Q: The target is a transporter, or possibly one domain of it: MRTIYSTLFLTFLILLSPAAYADSPTKAELYDGIEITVNINTATAEELSALLVGVGDKKAQEIVDYRDQNGAFTTADDLVSVKGIGEATVKKNRERIQL

The starting binder is an antibody Fv: VH: QVQLQQSAAELARPGASVKMSCKASGYTPKGDYIHWIKQRPGQGLEWIGYIFPYFGTTEYNQKFRDKTTLTADKSSSTAYMQLSSLTSEDSAVYYCARRVGPNSTLKYWGQGTLVTVSA VL: QAVVTQESALTTSPGETVTLTCRSSTGADLNNNAANWVQEKPDHLFTGLIGGTSNRIPGVPARFSGSLIGDKAALTITGAQTEDEAIYFCALHKEGKYVFGGGTKLTVL

In silico complex, binder last:
């Protein structure tokens, strides 16, 4: 579940902050190990809107509609062809996107 | 009508570099990927890599990563491939090919650029 | 690294149905890799026929079709014509990357 995944990592990070100098990972080290990813070919519109930065419900539905009409995306950059999705949105999400 | 025009044949010495071009006409900027493919005599096709000129992003076949550099000038609709440290193994015809949209294969191919590496 | 294998040569006759196949060395990659078919005619004239395993590119004659048959990708030519004599390359595609097969020379007699 997306919410459980994100909440679990945030809670773990908060619990480790008071012990920073006793071999506990720093906030930056914990975020370096957290990968928030979403498969843009299989995810629902709800999952896309929850996990892609700058993608709301309408844009998430446009992604689903686009892949249903045009077939599976082959690269993260293919998202730029979706209505309402521009270069900035693709660049912000590049490391989150799986195919 | 889409077509790809590649630069003229190259004759080079071992150790040199060559840079070839692929000019697209009638293209659609947001959907057009330029792929590069090597064909040696008596051998099949080897995929080298691609560039997406709209963003300038590239991907390489690992075999060619240290051999090739892909660039593009989006204002002139031209992609470039540079081959460095040439050896006789680099003598081949090099094609550019255009992927248009998702699910499209490499529908449009250039005429090829022959590279001959001779001592 | 995956090796893509195709028949080296096939012979058919005008009007016959012929099927060319494409297999990955890992066998299961066809569920995760889109198969693509490219035709090479004399004088290095390349054109794409099929993308995404079964999607015929606009302008390609309807006699060309792509499918999966077991663990293979297949290009079927229903009612082959003499002009279909060519070399056909299969390419497996994942995340923008291609691996080409060795090509099948189709002769139409």
């Amino acid at each position: 579940m997306r919410t459980i995944y994100s909440t679990l990592f945030l809670t773990f990070l908060i619990l480790l902050s008071p012990a920073a100098y006793a071999d506990s990972p720093t906030k930056a080290e914990l975020y370096d190990g957290i990968e928030i990813t979403v498969n843009i070919n299989t995810a629902t519109a709800e999952e896309l809107s929850a996990l892609l930065v700058g993608v709301g419900d309408k844009k998430a539905q446009e992604i689903v509609d686009y892949r249903d009409q045009n077939g599976a995306f082959t690269t993260a950059d293919d998202l730029v062809s979706v209505k309402g999705i521009g270069e900035a949105t693709v660049k912000k999400n590049r490391e989150r996107i799986q195919l | 009508q889409v077509q790809l025009q590649q630069s003229a044949a190259e004759l080079a010495r071992p150790g040199a570099s060559v840079k070839m071009s692929c000019k697209a006409s009638g293209y659609t900027p947001k959907g057009d990927y330029i792929h590069w493919i090597k064909q040696r005599p008596g051998q099949g096709l080897e995929w080298i890599g691609y560039i997406f000129p709209y963003f300038g992003t590239t991907e390489y076949n690992q075999k060619f990563r240290d051999k090739t550099t892909l660039t593009a000038d989006k204002s002139s609709s031209t992609a470039y491939m540079q081959l460095s440290s040439l050896t006789s193994e680099d003598s081949a015809v090099y094609y550019c090919a255009r992927r248009v949209g998702p699910n499209s294969t490499l529908k449009y191919w250039g005429q090829g650029t022959l590279v001959t590496v001779s001592a | 690294q995956a090796v893509v294998t195709q028949e080296s040569a096939l012979t058919t006759s005008p009007g016959e149905t012929v099927t060319l196949t494409c297999r990955s060395s890992t066998g299961a990659d066809l569920n995760n890799n889109a198969a693509n078919w490219v035709q090479e005619k004399p004088d290095h004239l390349f054109t794409g026929l099929i993308g995404g395993t079964s999607n015929r590119i606009p302008g390609v004659p309807a006699r060309f079709s792509g499918s999966l048959i077991g663990d293979k990708a297949a290009l079927t030519i229903t009612g082959a014509q003499t002009e279909d004599e060519a070399i056909y390359f299969c390419a497996l595609h994942k995340e923008g990357k291609y691996v080409f097969g060795g090509g099948t020379k189709l002769t139409v007699l």

Where do they meet?

A: Mainly at a target loop carrying T74 and T75, and the helical residues D77, D78 and V80 beside it. Heavy Y33, T57 and R99 supply polar bonds, while heavy F52, Y54 and F55 gather around target V80. Numbering is sequential along each chain, and residues without a heavy or light label are the target's. All structures and binding effects here are computed rather than measured, and may be mistaken.

Q: With the starting design as the reference, what does heavy Y50F + Y54M do?

A: It is predicted to bind more weakly. Heavy Y50 grazes T75 and heavy Y54 rests on V80, but the mutant cannot be placed reliably, so the cause is unclear.

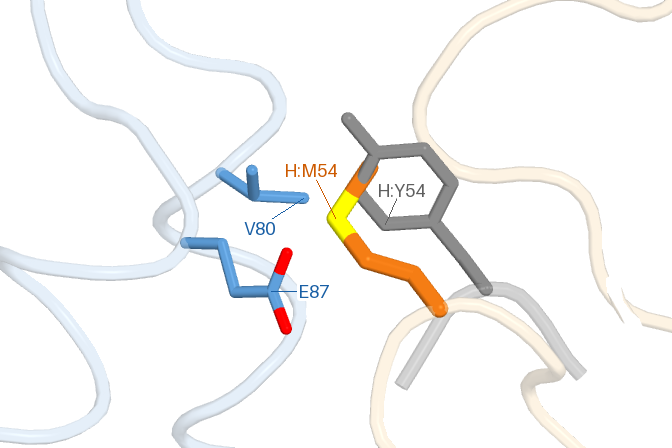
Heavy Y54M near V80 and E87, with the old side chain gray, the new one orange and target residues blue. The close-ups each come from a single predicted structure, whose polar contacts are dashed; the discussion ignores those that don't recur across predictions.

Q: And heavy F55L + N103Q?

A: Predicted affinity increases, and this becomes the reference. Leucine keeps the ring's contacts with D77, V80 and E87, giving up V90. Where asparagine only brushes N70, the longer glutamine reaches G71 and hydrogen-bonds to the A72 backbone. Either swap could supply the gain.

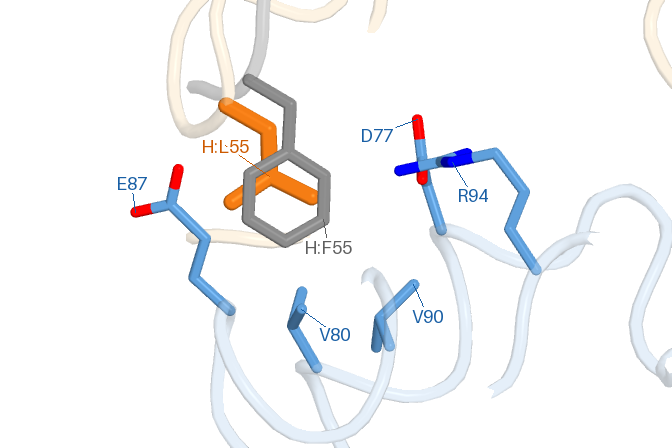
Heavy F55L beside D77, V80, E87 and V90.

Q: What about heavy F52K + light H93L?

A: The modelled interaction gets weaker. Lysine stays against D77 but loses V80, and leucine loosens the histidine's contact with T74. Heavy Y33 also loses its bond to the D78 backbone, suggesting a poorer overall fit.

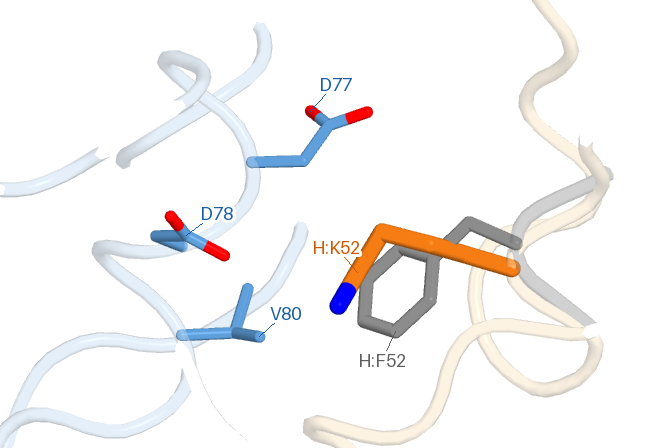
Heavy F52K near D77, D78 and V80.

Q: How does heavy K30T + heavy Y54L + light N33Y fare?

A: It is predicted to be very damaging. In the reference, heavy K30 skims V80 and S81, heavy Y54 leans on V80, and light N33 has no lasting contact. No dependable structure emerges to explain the loss.

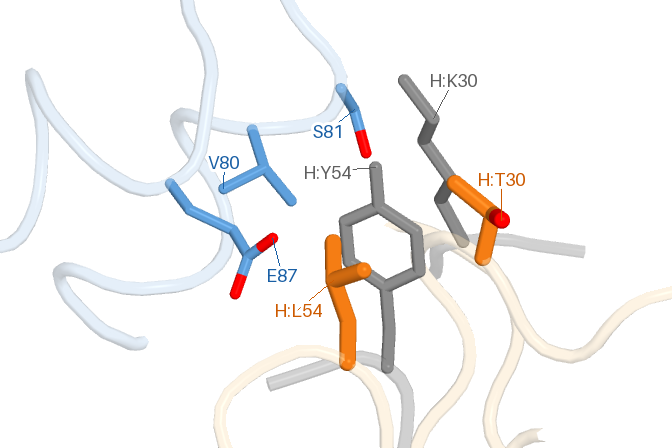
Heavy Y54L and K30T with V80, S81 and E87.

Q: And heavy Y33K + heavy T57R + light E95D?

A: Predicted affinity decreases sharply. The swaps replace a tyrosine bonded to T75 and D78, a threonine bonded to D77, and a glutamate lying against L99. Positive charges might seem suited to those aspartates, but the mutant has no convincing placement.

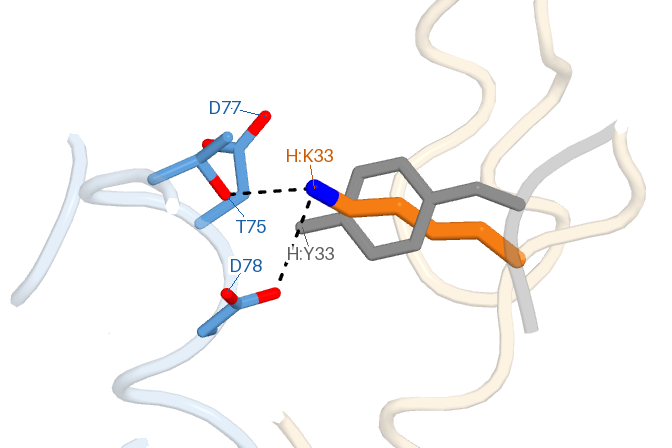
Heavy Y33K near T75, D77 and D78.

Q: What happens with heavy Y54V + heavy T57Q + light E95R?

A: It is predicted to bind much more weakly. The side chains meeting V80, D77 and L99 all change at once, and their new contacts are too uncertain to assign blame.

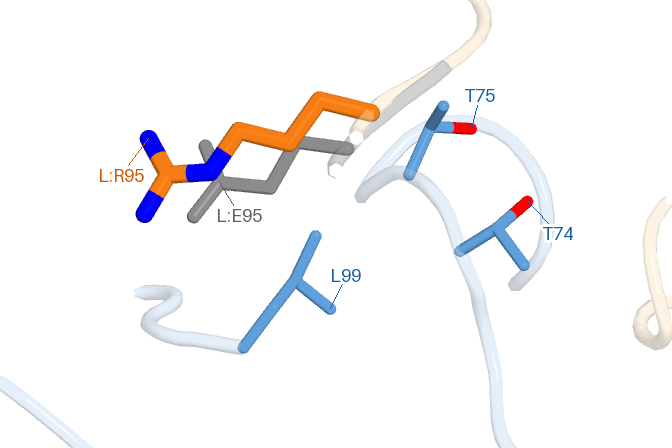
Light E95R with T74, T75 and L99.

Q: And heavy R99Y + light G96V?

A: This pair is predicted to be strongly deleterious. Heavy R99 hydrogen-bonds to T74 and forms a salt bridge with D78, which tyrosine cannot replace. Light G96 bonds backbone to backbone with T74, where valine may be too bulky. Both explanations are inferences, as the mutant's position is unresolved.

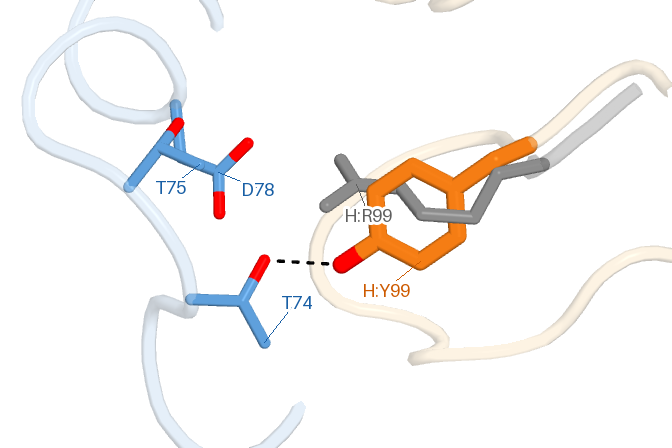
Heavy R99Y beside T74, T75 and D78.

Q: What does heavy F52H + S104P do?

A: The modelled interaction gets stronger, so both swaps join the reference. Histidine touches D77 and V80 more lightly than phenylalanine, while proline meets T74 where serine has no steady partner. Heavy P102 gains contact with N70, although heavy Q103 leaves G71 and A72, and light E95 leaves L99. Proline may help by stiffening the heavy CDR3 loop, but its effect is not isolated.

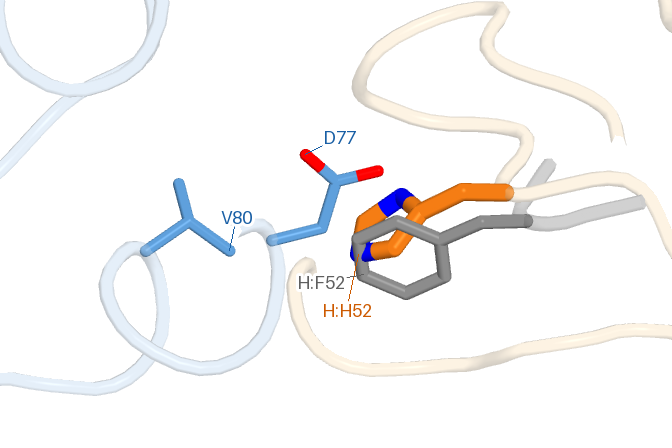
Heavy F52H next to D77 and V80.

Q: How about heavy Y33K + Y54R + R99W?

A: Predicted affinity decreases greatly. The original residues bond to T75 and D78 and cover V80. With no trustworthy model of the mutant complex, losing the D78 salt bridge is only one plausible cause.

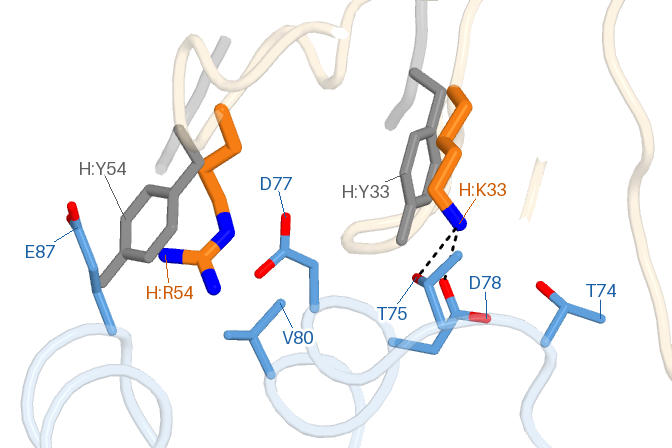
Heavy Y33K and Y54R near T75, D78, V80 and E87.

Q: And heavy Y54M + R99N + P102Q?

A: It is predicted to bind far more weakly. Methionine retains V80, and glutamine keeps N70 while adding Y66 and bonds to the backbone of N70, G71 and A72. Asparagine, however, loses the arginine's hold on D78. The new hydrogen bonds apparently cannot make up for that charge pair.

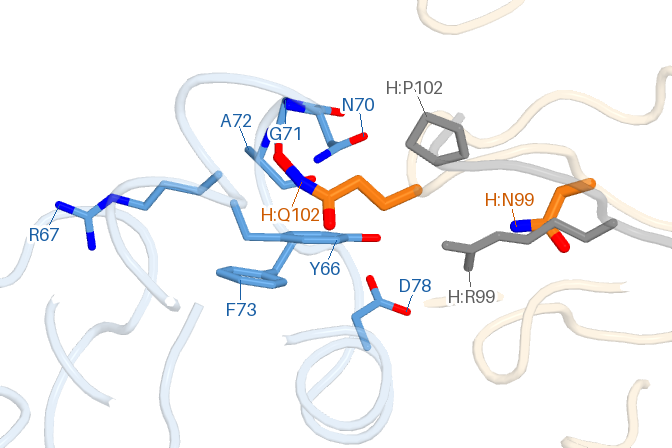
Heavy P102Q and R99N with Y66, N70, G71, A72 and D78.

Q: What about heavy G31K + Y54L?

A: The modelled interaction gets much weaker. Glycine brushes V80 and S81, whereas lysine brushes only S81. Leucine trades the tyrosine's firm contact with V80 for glancing ones with V80 and E87, perhaps leaving the valine poorly covered.

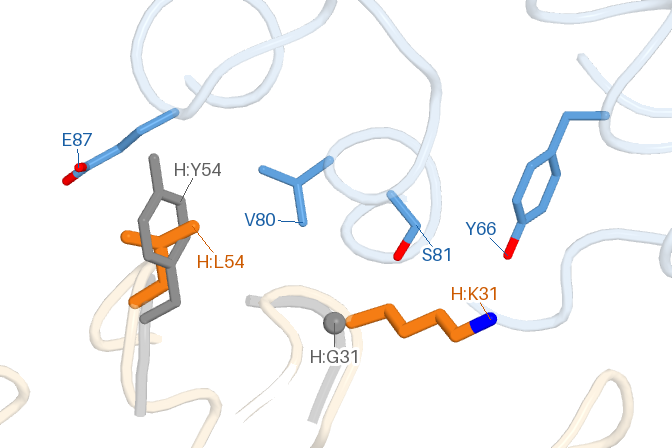
Heavy Y54L and G31K near Y66, V80, S81 and E87.

Q: And heavy G31K + Y54L + G101P?

A: That combination is predicted to be neutral, and the reference stays. Lysine now settles against S81 and leucine against E87, while proline reaches D78 from a previously idle position. Heavy Y33 and H52 gain target D77, and heavy L55 gains K91. Only heavy G101P separates this mutant from the previous one, so it accounts for the recovery.

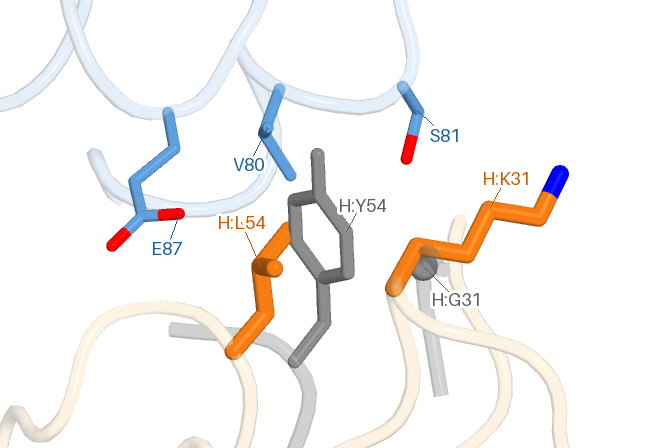
Heavy Y54L and G31K beside V80, S81 and E87.

Q: What does heavy G101P + light N31T + light K94L give?

A: It is predicted to bind more tightly and becomes the reference. Unlike glycine, proline presses on D78, and its backbone hydrogen-bonds to Y66. Heavy Y33 adds packing against D77 and D78, and heavy R99 against T74. Neither light position engages the target before or after, so proline is the likeliest contributor, perhaps by shaping the loop.

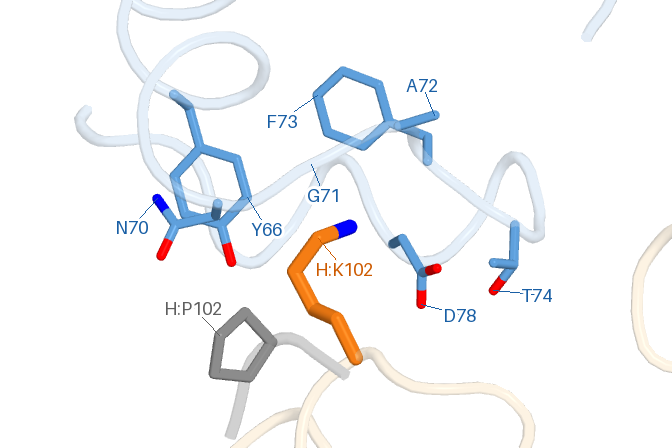
Heavy P102K near Y66, N70, F73 and T74.

Q: Before that reference takes over, how does heavy H52F + P102K compare with the preceding one?

A: Predicted affinity decreases, and neither swap is kept. Phenylalanine restores firmer contact with D77 and V80, lysine meets N70 as proline does, and light E95 regains L99. The contacts do not explain the loss, though the loop may be floppier without proline. The design carrying heavy G101P + light N31T + light K94L is the reference from here.

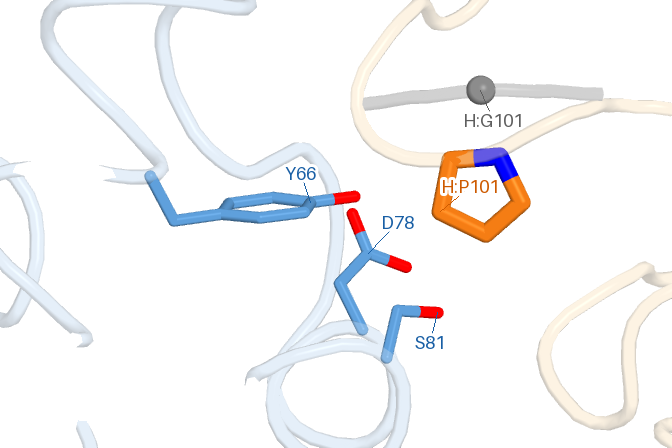
Heavy G101P near Y66, D78 and S81, with the old binder laid onto the new pose.

Q: What about heavy P101Y + P102I?

A: It is predicted to be highly damaging. Tyrosine loses the contacts with Y66 and D78. Isoleucine keeps Y66, N70, G71 and F73 and adds D78, but gives up A72 and the backbone bond to T74. Heavy Y33 and R99 lose packing too, which suggests the prolines help seat their neighbours.

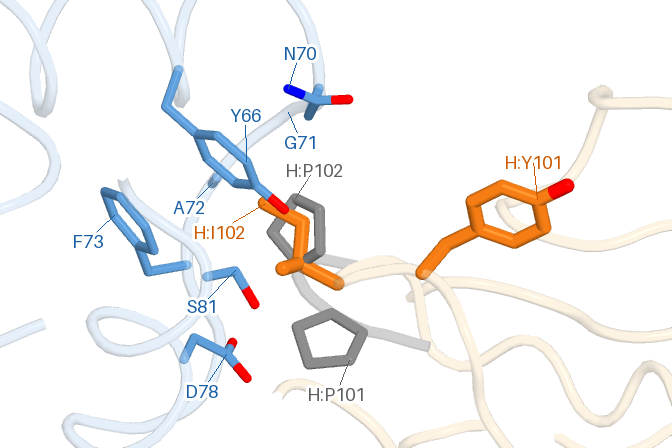
Heavy P102I and P101Y with Y66, N70, F73 and D78.

Q: How does heavy G31K + Y54L fare on this reference?

A: The modelled interaction gets weaker. Lysine meets S81 more firmly, but leucine keeps only E87 and loses V80. Although heavy H52 and L55 gain contacts, heavy R99 lets go of T74 and T75, and heavy P101 loses its bond to Y66.

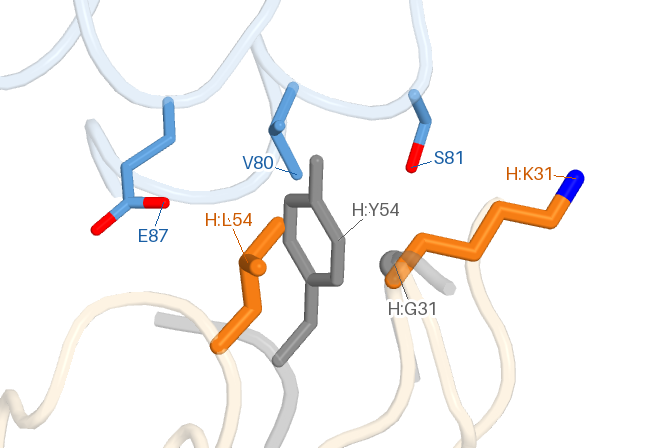
Heavy Y54L and G31K with V80, S81 and E87.

Q: And heavy Y33D + light N33Y?

A: The pair is predicted to be tolerated, with no clear gain, so the reference stays. Aspartate gives up the tyrosine's bonds to T75 and D78 and puts a like charge near D78. Heavy R99 loses T75, heavy H52 gains D77, and light position 33 remains unengaged. These contacts do not explain why the cost is so small.

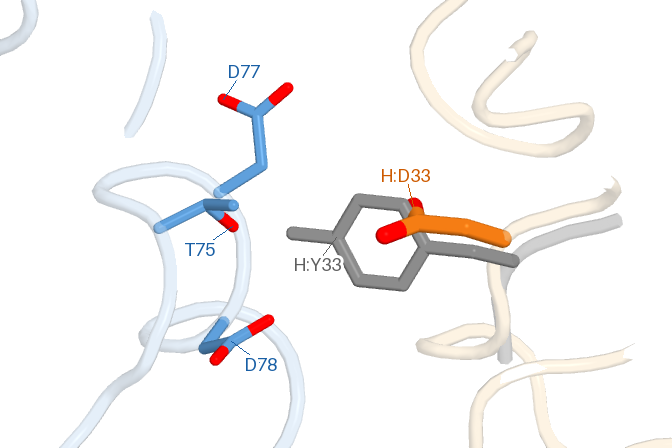
Heavy Y33D beside T75, D77 and D78.

Q: What happens with heavy G31K + light L30I?

A: Predicted affinity decreases steeply. Lysine lies against S81, which glycine only skims, and light position 30 has no steady contact either way. Heavy R99 loses T74 and T75, and heavy P101 its bond to Y66, so the lysine's bulk may shift the binder.

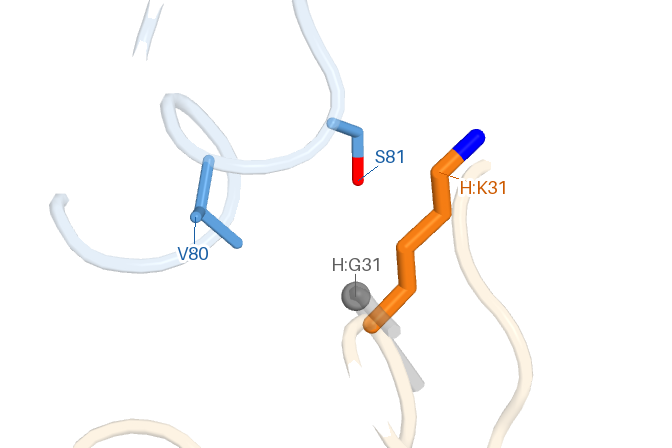
Heavy G31K near V80 and S81.

Q: Which design is best overall?

A: The one carrying heavy F52H + F55L + G101P + N103Q + S104P and light N31T + K94L, which is predicted to bind far more tightly than the start.

Its sequence is: VH: QVQLQQSAAELARPGASVKMSCKASGYTPKGDYIHWIKQRPGQGLEWIGYIHPYLGTTEYNQKFRDKTTLTADKSSSTAYMQLSSLTSEDSAVYYCARRVPPQPTLKYWGQGTLVTVSA VL: QAVVTQESALTTSPGETVTLTCRSSTGADLTNNAANWVQEKPDHLFTGLIGGTSNRIPGVPARFSGSLIGDKAALTITGAQTEDEAIYFCALHLEGKYVFGGGTKLTVL

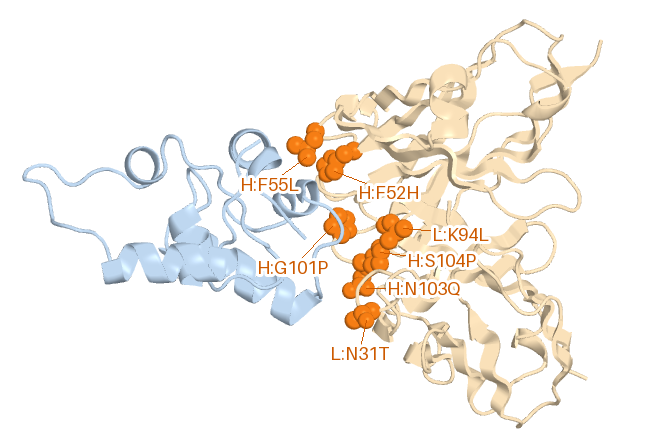
The whole final complex, with the target pale blue, the binder pale orange and side chains that differ from the start as orange spheres.

Q: So what does this target want from a binder?

A: The predictions favor arginine at heavy 99 to pair with D78, followed by a proline-rich loop: heavy P101 against D78, heavy P102 across Y66 and N70 through T74, and heavy P104 on T74. Around V80 and E87 they favor aromatic heavy Y54 and nonpolar heavy L55, with heavy T57 offering a hydroxyl to D77 and light H93 covering T74. Heavy Y33 bonds to T75 and D78 but appears replaceable.

They argue against removing the arginine or the prolines at heavy 101 and 102, replacing the ring at heavy 54, or putting lysine at heavy 31. Because the swaps come in groups, these preferences for individual residues are largely inferences.